Q: The target is thioredoxin-like protein 4A from Nosema: MYYNPLTTIDDINNVVSSNSNTLVIIRIGDISDPLTVSFDELLFRIKNKISKFVKIYFCENIPEVVKGLGLSSSCLLIFYNNHLLEFNIENEIQNYIDFLFEDEEMIEILEECYEVGRKGKKIVKINIK

The starting minibinder is: QRLKAFEPLSERVDIDPDDPERIFVSLVFKNGDRTVYVYAHRAEGDTVTFILAFKPEKVSEDELEEVMDLARELAREAGFDDVTFHFVPIR

Here is the predicted structure of the unmutated complex.
């Protein structure tokens, strides 16, 4: 990864609040975790297709965030206009994505996140398979 | 020579300027609708660790071994003696 990661909650708040009318992805994870690397490579592969409506930031594990969200693995947090989006996955609500999708599926999910956020809604339904 | 079922679609090899021990390898192998993503996780000494990300229901053990063999060849060409693998499922 070529960018310095975000390291504090204040860093997260600053990038979330400075990006209006766009999705903000915060990838939380430690680089020693294979899922962290997999998220980074996925995001790198699709960045040019989503750059018009998504900003991407990378973040190391922050103890308060990991504990507060109950994270057991690397994940993506997705914000729109200072609101953390929630995901309905198999009828369970969570406020992070903690597994991989293929490129086109991830792009479609992000397009849906953008549409939901623009409508002032907060819950995005993700259909598995 | 082996018969290959997977063909690489892209390849990226970079050195991270902020961590020169980190080697980036990014490959996409595809066989029909079956895809295996291969990334170098980290290299230490003569060993490189690859991450293979794939949908477990779409890629058989034999197909996975084929991709692993291709990754071993790439590691050997780059001068590494040993390879380890981590698997990450795609939903």
């Amino acid at each position: 990864m070529y960018y310095n990661p975000l390291t504090t909650i204040d860093d997260i708040n600053n990038v979330v609040s400075s990006n209006s009318n766009t999705l903000v992805i915060i990838r939380i994870g430690d680089i020693s975790d294979p899922l962290t690397v997999s998220f980074d490579e996925l995001l790198f592969r699709i960045k040019n297709k989503i750059s018009k409506f998504v900003k991407i930031y990378f973040c190391e594990n922050i103890p308060e965030v990991v504990k507060g969200l109950g994270l057991s693995s690397s994940c993506l947090l997705i914000f729109y206009n200072n609101h953390l989006l929630e995901f309905n996955i198999e009828n369970e609500i969570q406020n992070y994505i903690d597994f991989l999708f293929e490129d086109e599926e991830m792009i479609e999910i992000l397009e849906e996140c953008y549409e939901v956020g623009r409508k002032g809604k907060k819950i995005v339904k993700i259909n598995i398979k | 020579q082996r018969l290959k079922a997977f063909e690489p679609l892209s390849e990226r090899v970079d050195i991270d300027p902020d961590d020169p021990e980190r080697i980036f390898v990014s490959l996409v192998f595809k066989n029909g609708d079956r895809t295996v993503y291969v990334y170098a996780h980290r290299a230490e000494g003569d060993t490189v660790t690859f991450i293979l990300a794939f949908k477990p229901e779409k890629v058989s053990e034999d197909e996975l071994e084929e991709v692993m063999d291709l990754a071993r060849e790439l590691a050997r060409e780059a001068g590494f003696d040993d390879v380890t693998f981590h698997f990450v499922p795609i939903r």

A: Every structure and binding outcome here is a computed prediction, not an experimental measurement.

Q: What does R12D+R22K+H41Q do to the starting design, our reference?

A: Predicted binding is essentially unchanged. Binder strand residue 12 loses its salt bridge to the target's E41 and its packing on F44, while glutamine at binder position 41 keeps only the contact with target V37. A new hydrogen bond from binder Y37 to target E102 may compensate.

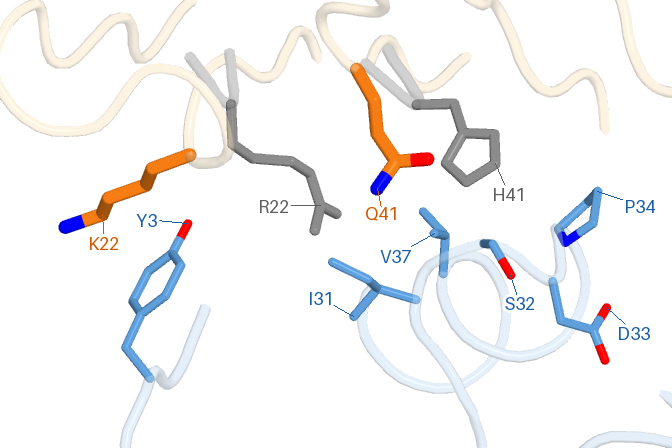
H41Q and R22K near target I31, P34 and V37, with old side chains gray, new ones orange and target residues blue. In every panel, a dashed line is a polar contact in that particular model; the text goes by what most predictions agree on, which may be fewer bonds.

Q: What about S26K+I51E+V88N?

A: The predicted effect is strongly negative, with no reliable pose. In the reference's strands, S26 hydrogen-bonds to target E41, and I51 and V88 rest against target P34. Polar replacements probably suit that nonpolar ring poorly.

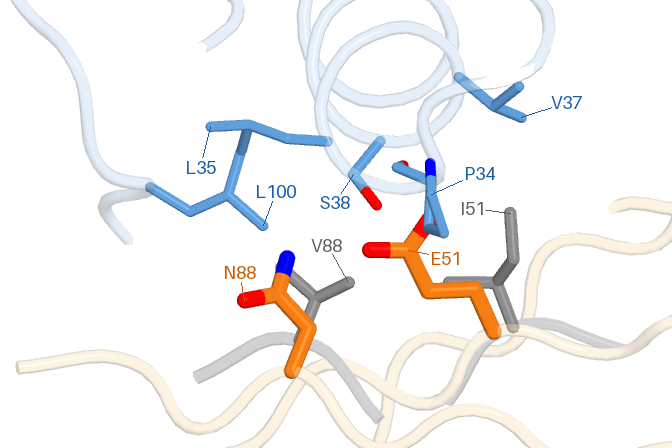
V88N and I51E, overlaid on the reference pose, near target P34 and V37.

Q: And D14P+R22L+K55A?

A: The modelled interaction holds steady. Binder positions 14 and 22 hardly reach the target. Alanine removes loop residue K55's salt bridge to target E105, suggesting that this pairing is dispensable.

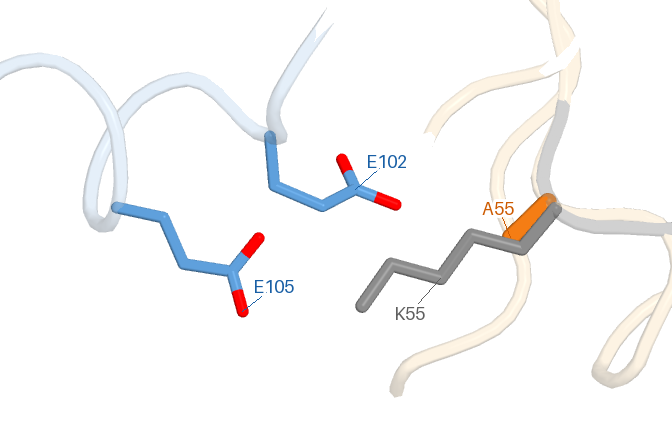
K55A beside target E102 and E105.

Q: How does F24R+Y39H fare?

A: It is predicted to improve binding and becomes the reference. Both positions lie on binder strands. R24 still packs against target M1 and adds a salt bridge to E41. H39 stays against that glutamate but loses tyrosine's hydrogen bond to target R45, while binder Y37 gains a hydrogen bond to the target's D103 backbone. Either swap could be responsible.

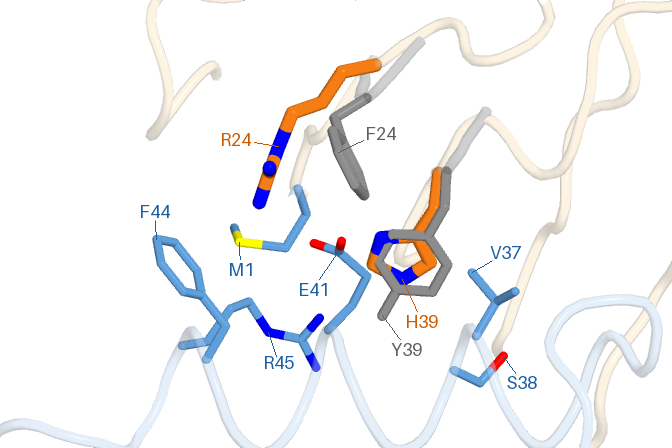
Y39H and F24R near target M1, E41 and R45.

Q: What comes of R22K+T35I+K58R?

A: The modelled interaction gets stronger, so these swaps are carried forward too. The contacts hardly explain why: binder loop residue K22 makes no lasting contact, strand residue I35 grazes target E102 as threonine did, and loop residue R58 merely brushes E102 and K129.

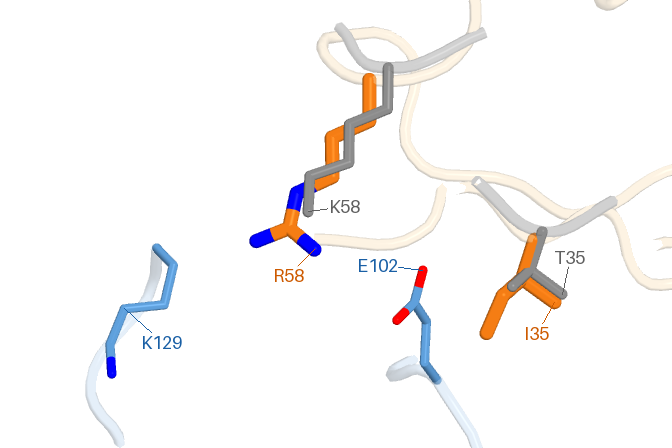
T35I and K58R near target E102 and K129.

Q: What about I35V+A53L+E57I?

A: They are predicted to impair binding severely. Binder positions 35 and 57 have little contact before or after. On a binder strand, the bulkier L53 presses against target S38 and L100, while binder V88 loses target P34. Crowding may be shifting the fit.

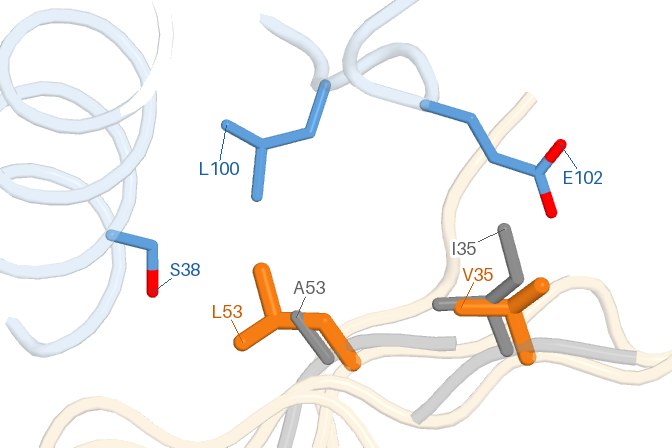
A53L and I35V near target S38, L100 and E102.

Q: And E11S+S26T+Y37K?

A: The modelled interaction gets much weaker. Binder T26 loses serine's hydrogen bond to target E41. Strand residue Y37 lay against target R45, E102 and D103; lysine pairs with both acids but brings positive charge near R45. This mixed patch may prefer a neutral ring.

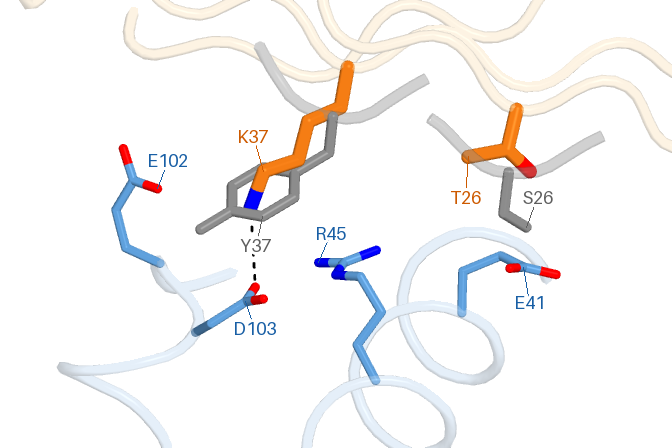
Y37K and S26T near target E41, R45, E102 and D103.

Q: What does D33Y+V88K+R91E do?

A: The predicted effect is sharply negative, and no dependable pose emerges. The binder's terminal R91 formed a salt bridge with target E90, which glutamate would probably repel. K88 also puts charge where valine met target P34, L35 and L100.

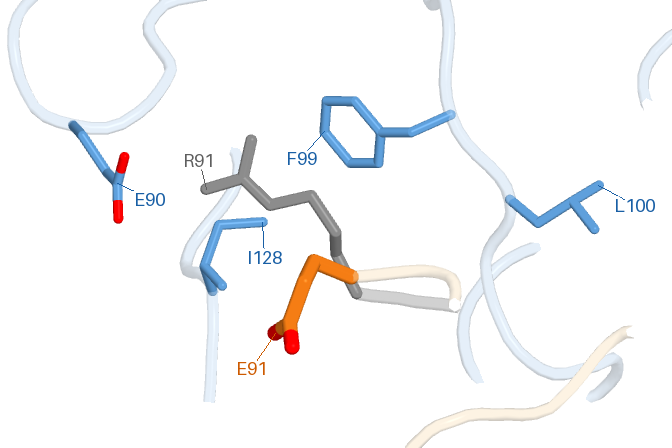
R91E, overlaid on the reference pose, near target E90 and F99.

Q: How about S26K+V88L?

A: This candidate is predicted to impair binding. Binder L88 keeps valine's nonpolar partners, whereas K26 loses the hydrogen bond to target E41 and forms no salt bridge in return. That loss is the likelier cause, though neither swap appears alone.

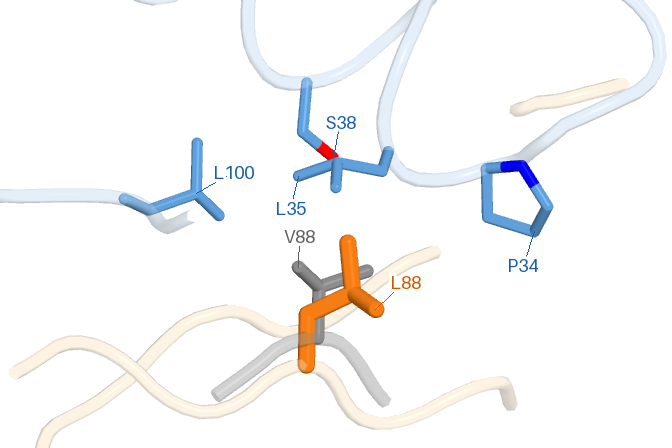
V88L against target P34, L35 and L100.

Q: And I35A+R91K?

A: The modelled interaction gets weaker. Binder K91 preserves the packing on target F99 and I128 and the backbone hydrogen bond with L100, but misses E90, perhaps for lack of arginine's reach. Binder Y37 also loses its hold on target D103.

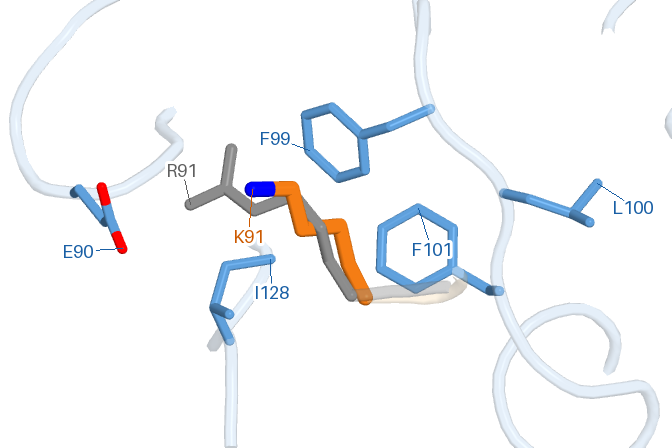
R91K near target E90, F99 and I128.

Q: What happens with E11D+S26A+A53R?

A: Predicted binding falls steeply, leaving no trustworthy pose. Alanine cannot supply binder S26's side-chain hydrogen bond to target E41, and arginine may be too large where binder A53 just reached target L100.

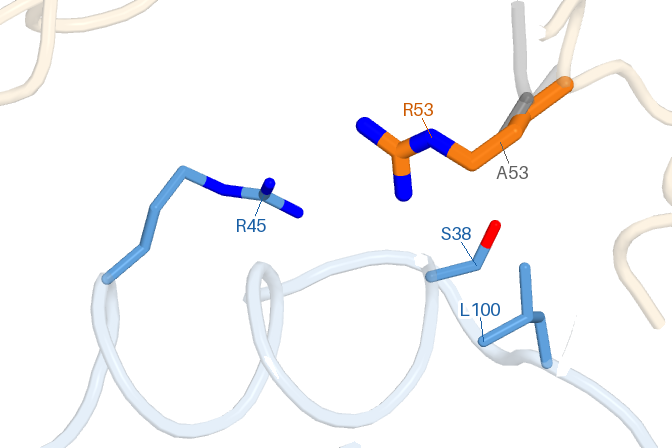
A53R near target S38, R45 and L100.

Q: What about E11R+H39R+E66R?

A: The predicted effect is heavily negative, which the contacts leave unexplained. Binder R39 keeps histidine's packing on target V37 and E41 and even adds a salt bridge to E41. Binder positions 11, on a strand, and 66, on a helix, stay off the interface.

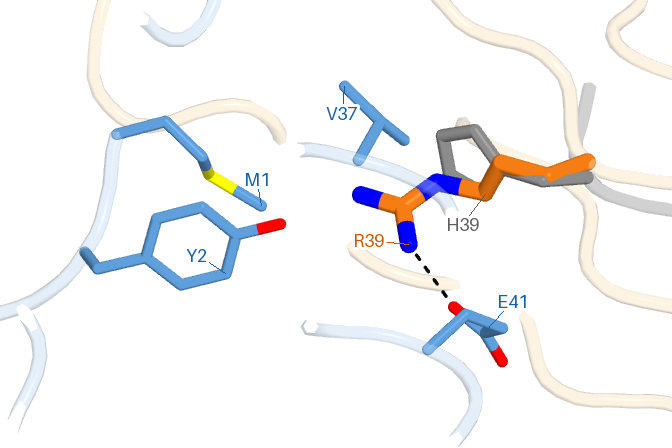
H39R near target V37 and E41.

Q: And I35K+P89E+R91Y?

A: They are predicted to impair binding greatly, and the pose becomes uncertain. Tyrosine cannot reproduce binder R91's salt bridge to target E90, and binder E89 adds charge where proline skimmed the nonpolar target L100. Either might contribute.

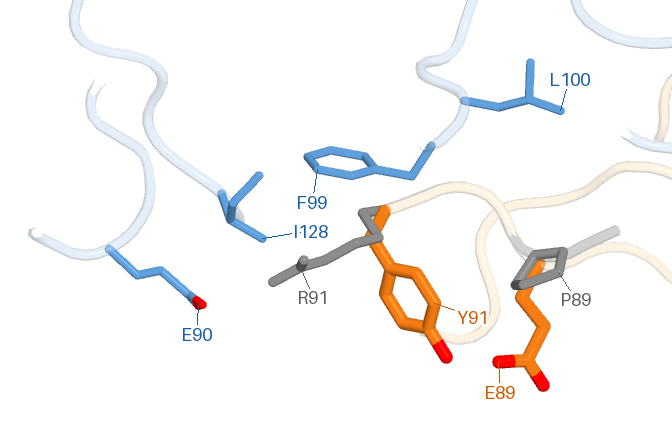
R91Y and P89E, overlaid on the reference pose, near target E90 and L100.

Q: How does P17D+E21S+A40N fare?

A: The predicted effect is positive, making this the reference. None of these binder residues, two in loops and one on a strand, steadily touches the target, so the benefit is presumably indirect. Binder H41, next to N40, regains its hydrogen bond to the target's I31 backbone and its packing on S32 and P34, although binder R24 loses its salt bridge.

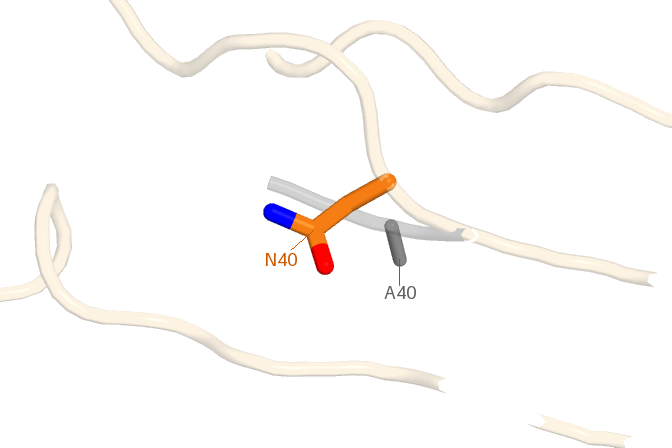
A40N, with no target residue close enough to draw.

Q: What about S26H+Y37L+H41F?

A: The modelled interaction gets far weaker. Binder H26 still hydrogen-bonds to target E41. However, binder L37 loses tyrosine's contacts with target E102 and D103, and F41 packs around target P34 without bonding to the I31 backbone. Purely nonpolar side chains may be inadequate at these sites.

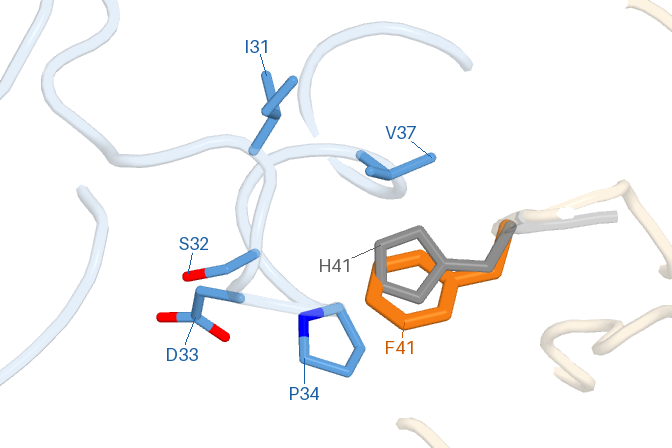
H41F near target I31, S32 and P34.

Q: And P8L+I23T+H41Q?

A: The predicted effect is neutral. Binder positions 8 and 23 make no steady contact. Binder Q41 stays against target P34 and hydrogen-bonds to the backbone of S32 instead of I31, apparently an adequate substitute.

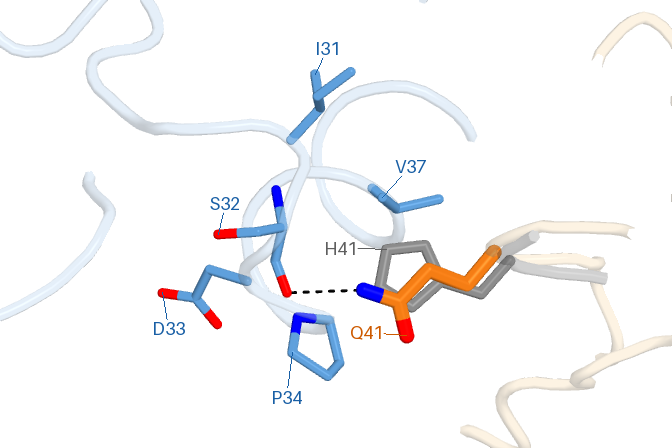
H41Q near target I31, S32 and P34.

Q: What does Y37R+K55R+R58Y do?

A: It is predicted to impair binding markedly. Binder R37 forms salt bridges with target E102 and D103 but sits near the like-charged R45. Binder R55 keeps its pairing with target E105 yet approaches K129, and binder S26 loses its hydrogen bond. Repulsion may outweigh the new attractions.

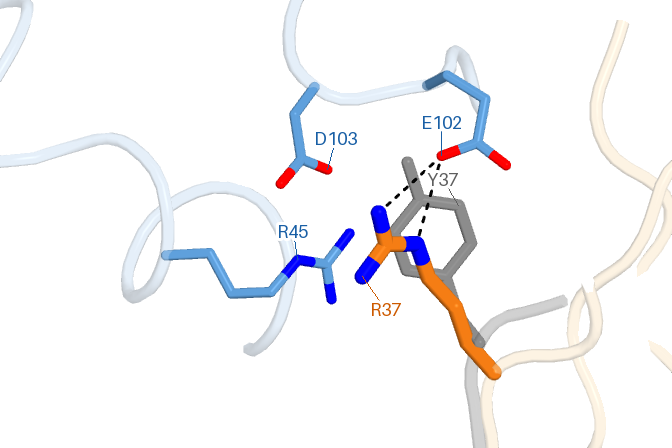
Y37R among target R45, E102 and D103.

Q: How about I35N+Y37D+I90R?

A: The predicted effect is strongly negative, even though binder N35 adds a hydrogen bond to target E102. Binder D37 pairs with target R45 but sits near D103, and binder loop residue R90 does the reverse. Each new charge meets both a partner and a like charge, probably an unfavorable trade.

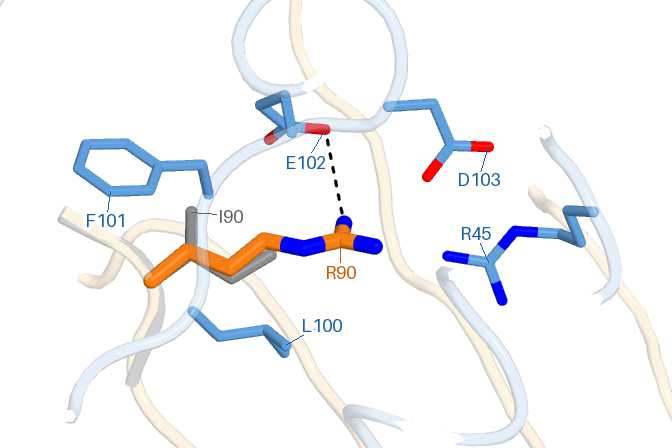
I90R near target R45, L100 and D103.

Q: Which design comes out best overall?

A: The one combining F24R+Y39H, R22K+T35I+K58R and P17D+E21S+A40N. Its predicted binding is far better than the start's, with a confidently modelled interface.

Its sequence is: QRLKAFEPLSERVDIDDDDPSKIRVSLVFKNGDRIVYVHNHRAEGDTVTFILAFKPERVSEDELEEVMDLARELAREAGFDDVTFHFVPIR

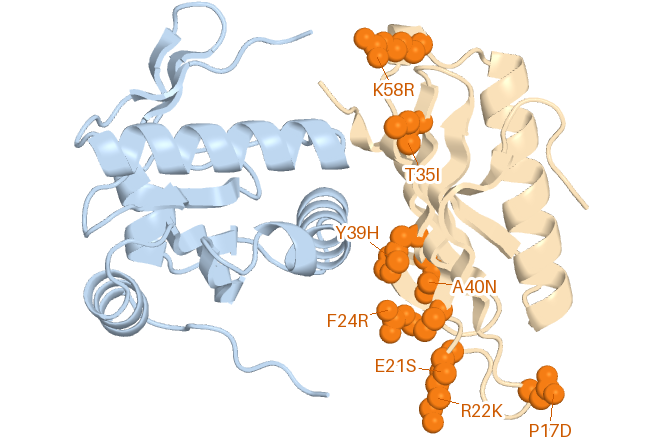
The final complex, with the target pale blue, the binder pale orange and side chains that differ from the start as orange spheres.

Q: What does this target want from a binder?

A: The swaps came in groups, so preferences at single positions are inferences. The predictions favor nonpolar binder residues I51 and V88 against target P34, with H86 alongside, and I90 along target L100 to E102. Binder S26 and H39 hydrogen-bond to target E41, and binder position 41 suits histidine or glutamine, which can bond to the target's backbone.

They also favor tyrosine at binder position 37, spanning target R45, E102 and D103, and arginine at 91, reaching target E90. Every candidate that replaces S26, Y37, V88 or R91 has weaker predicted binding, whereas K55 appears optional.

Avoid bulk at binder position 53, charge against the target's nonpolar patch around P34, and new salt bridges that bring like charges together.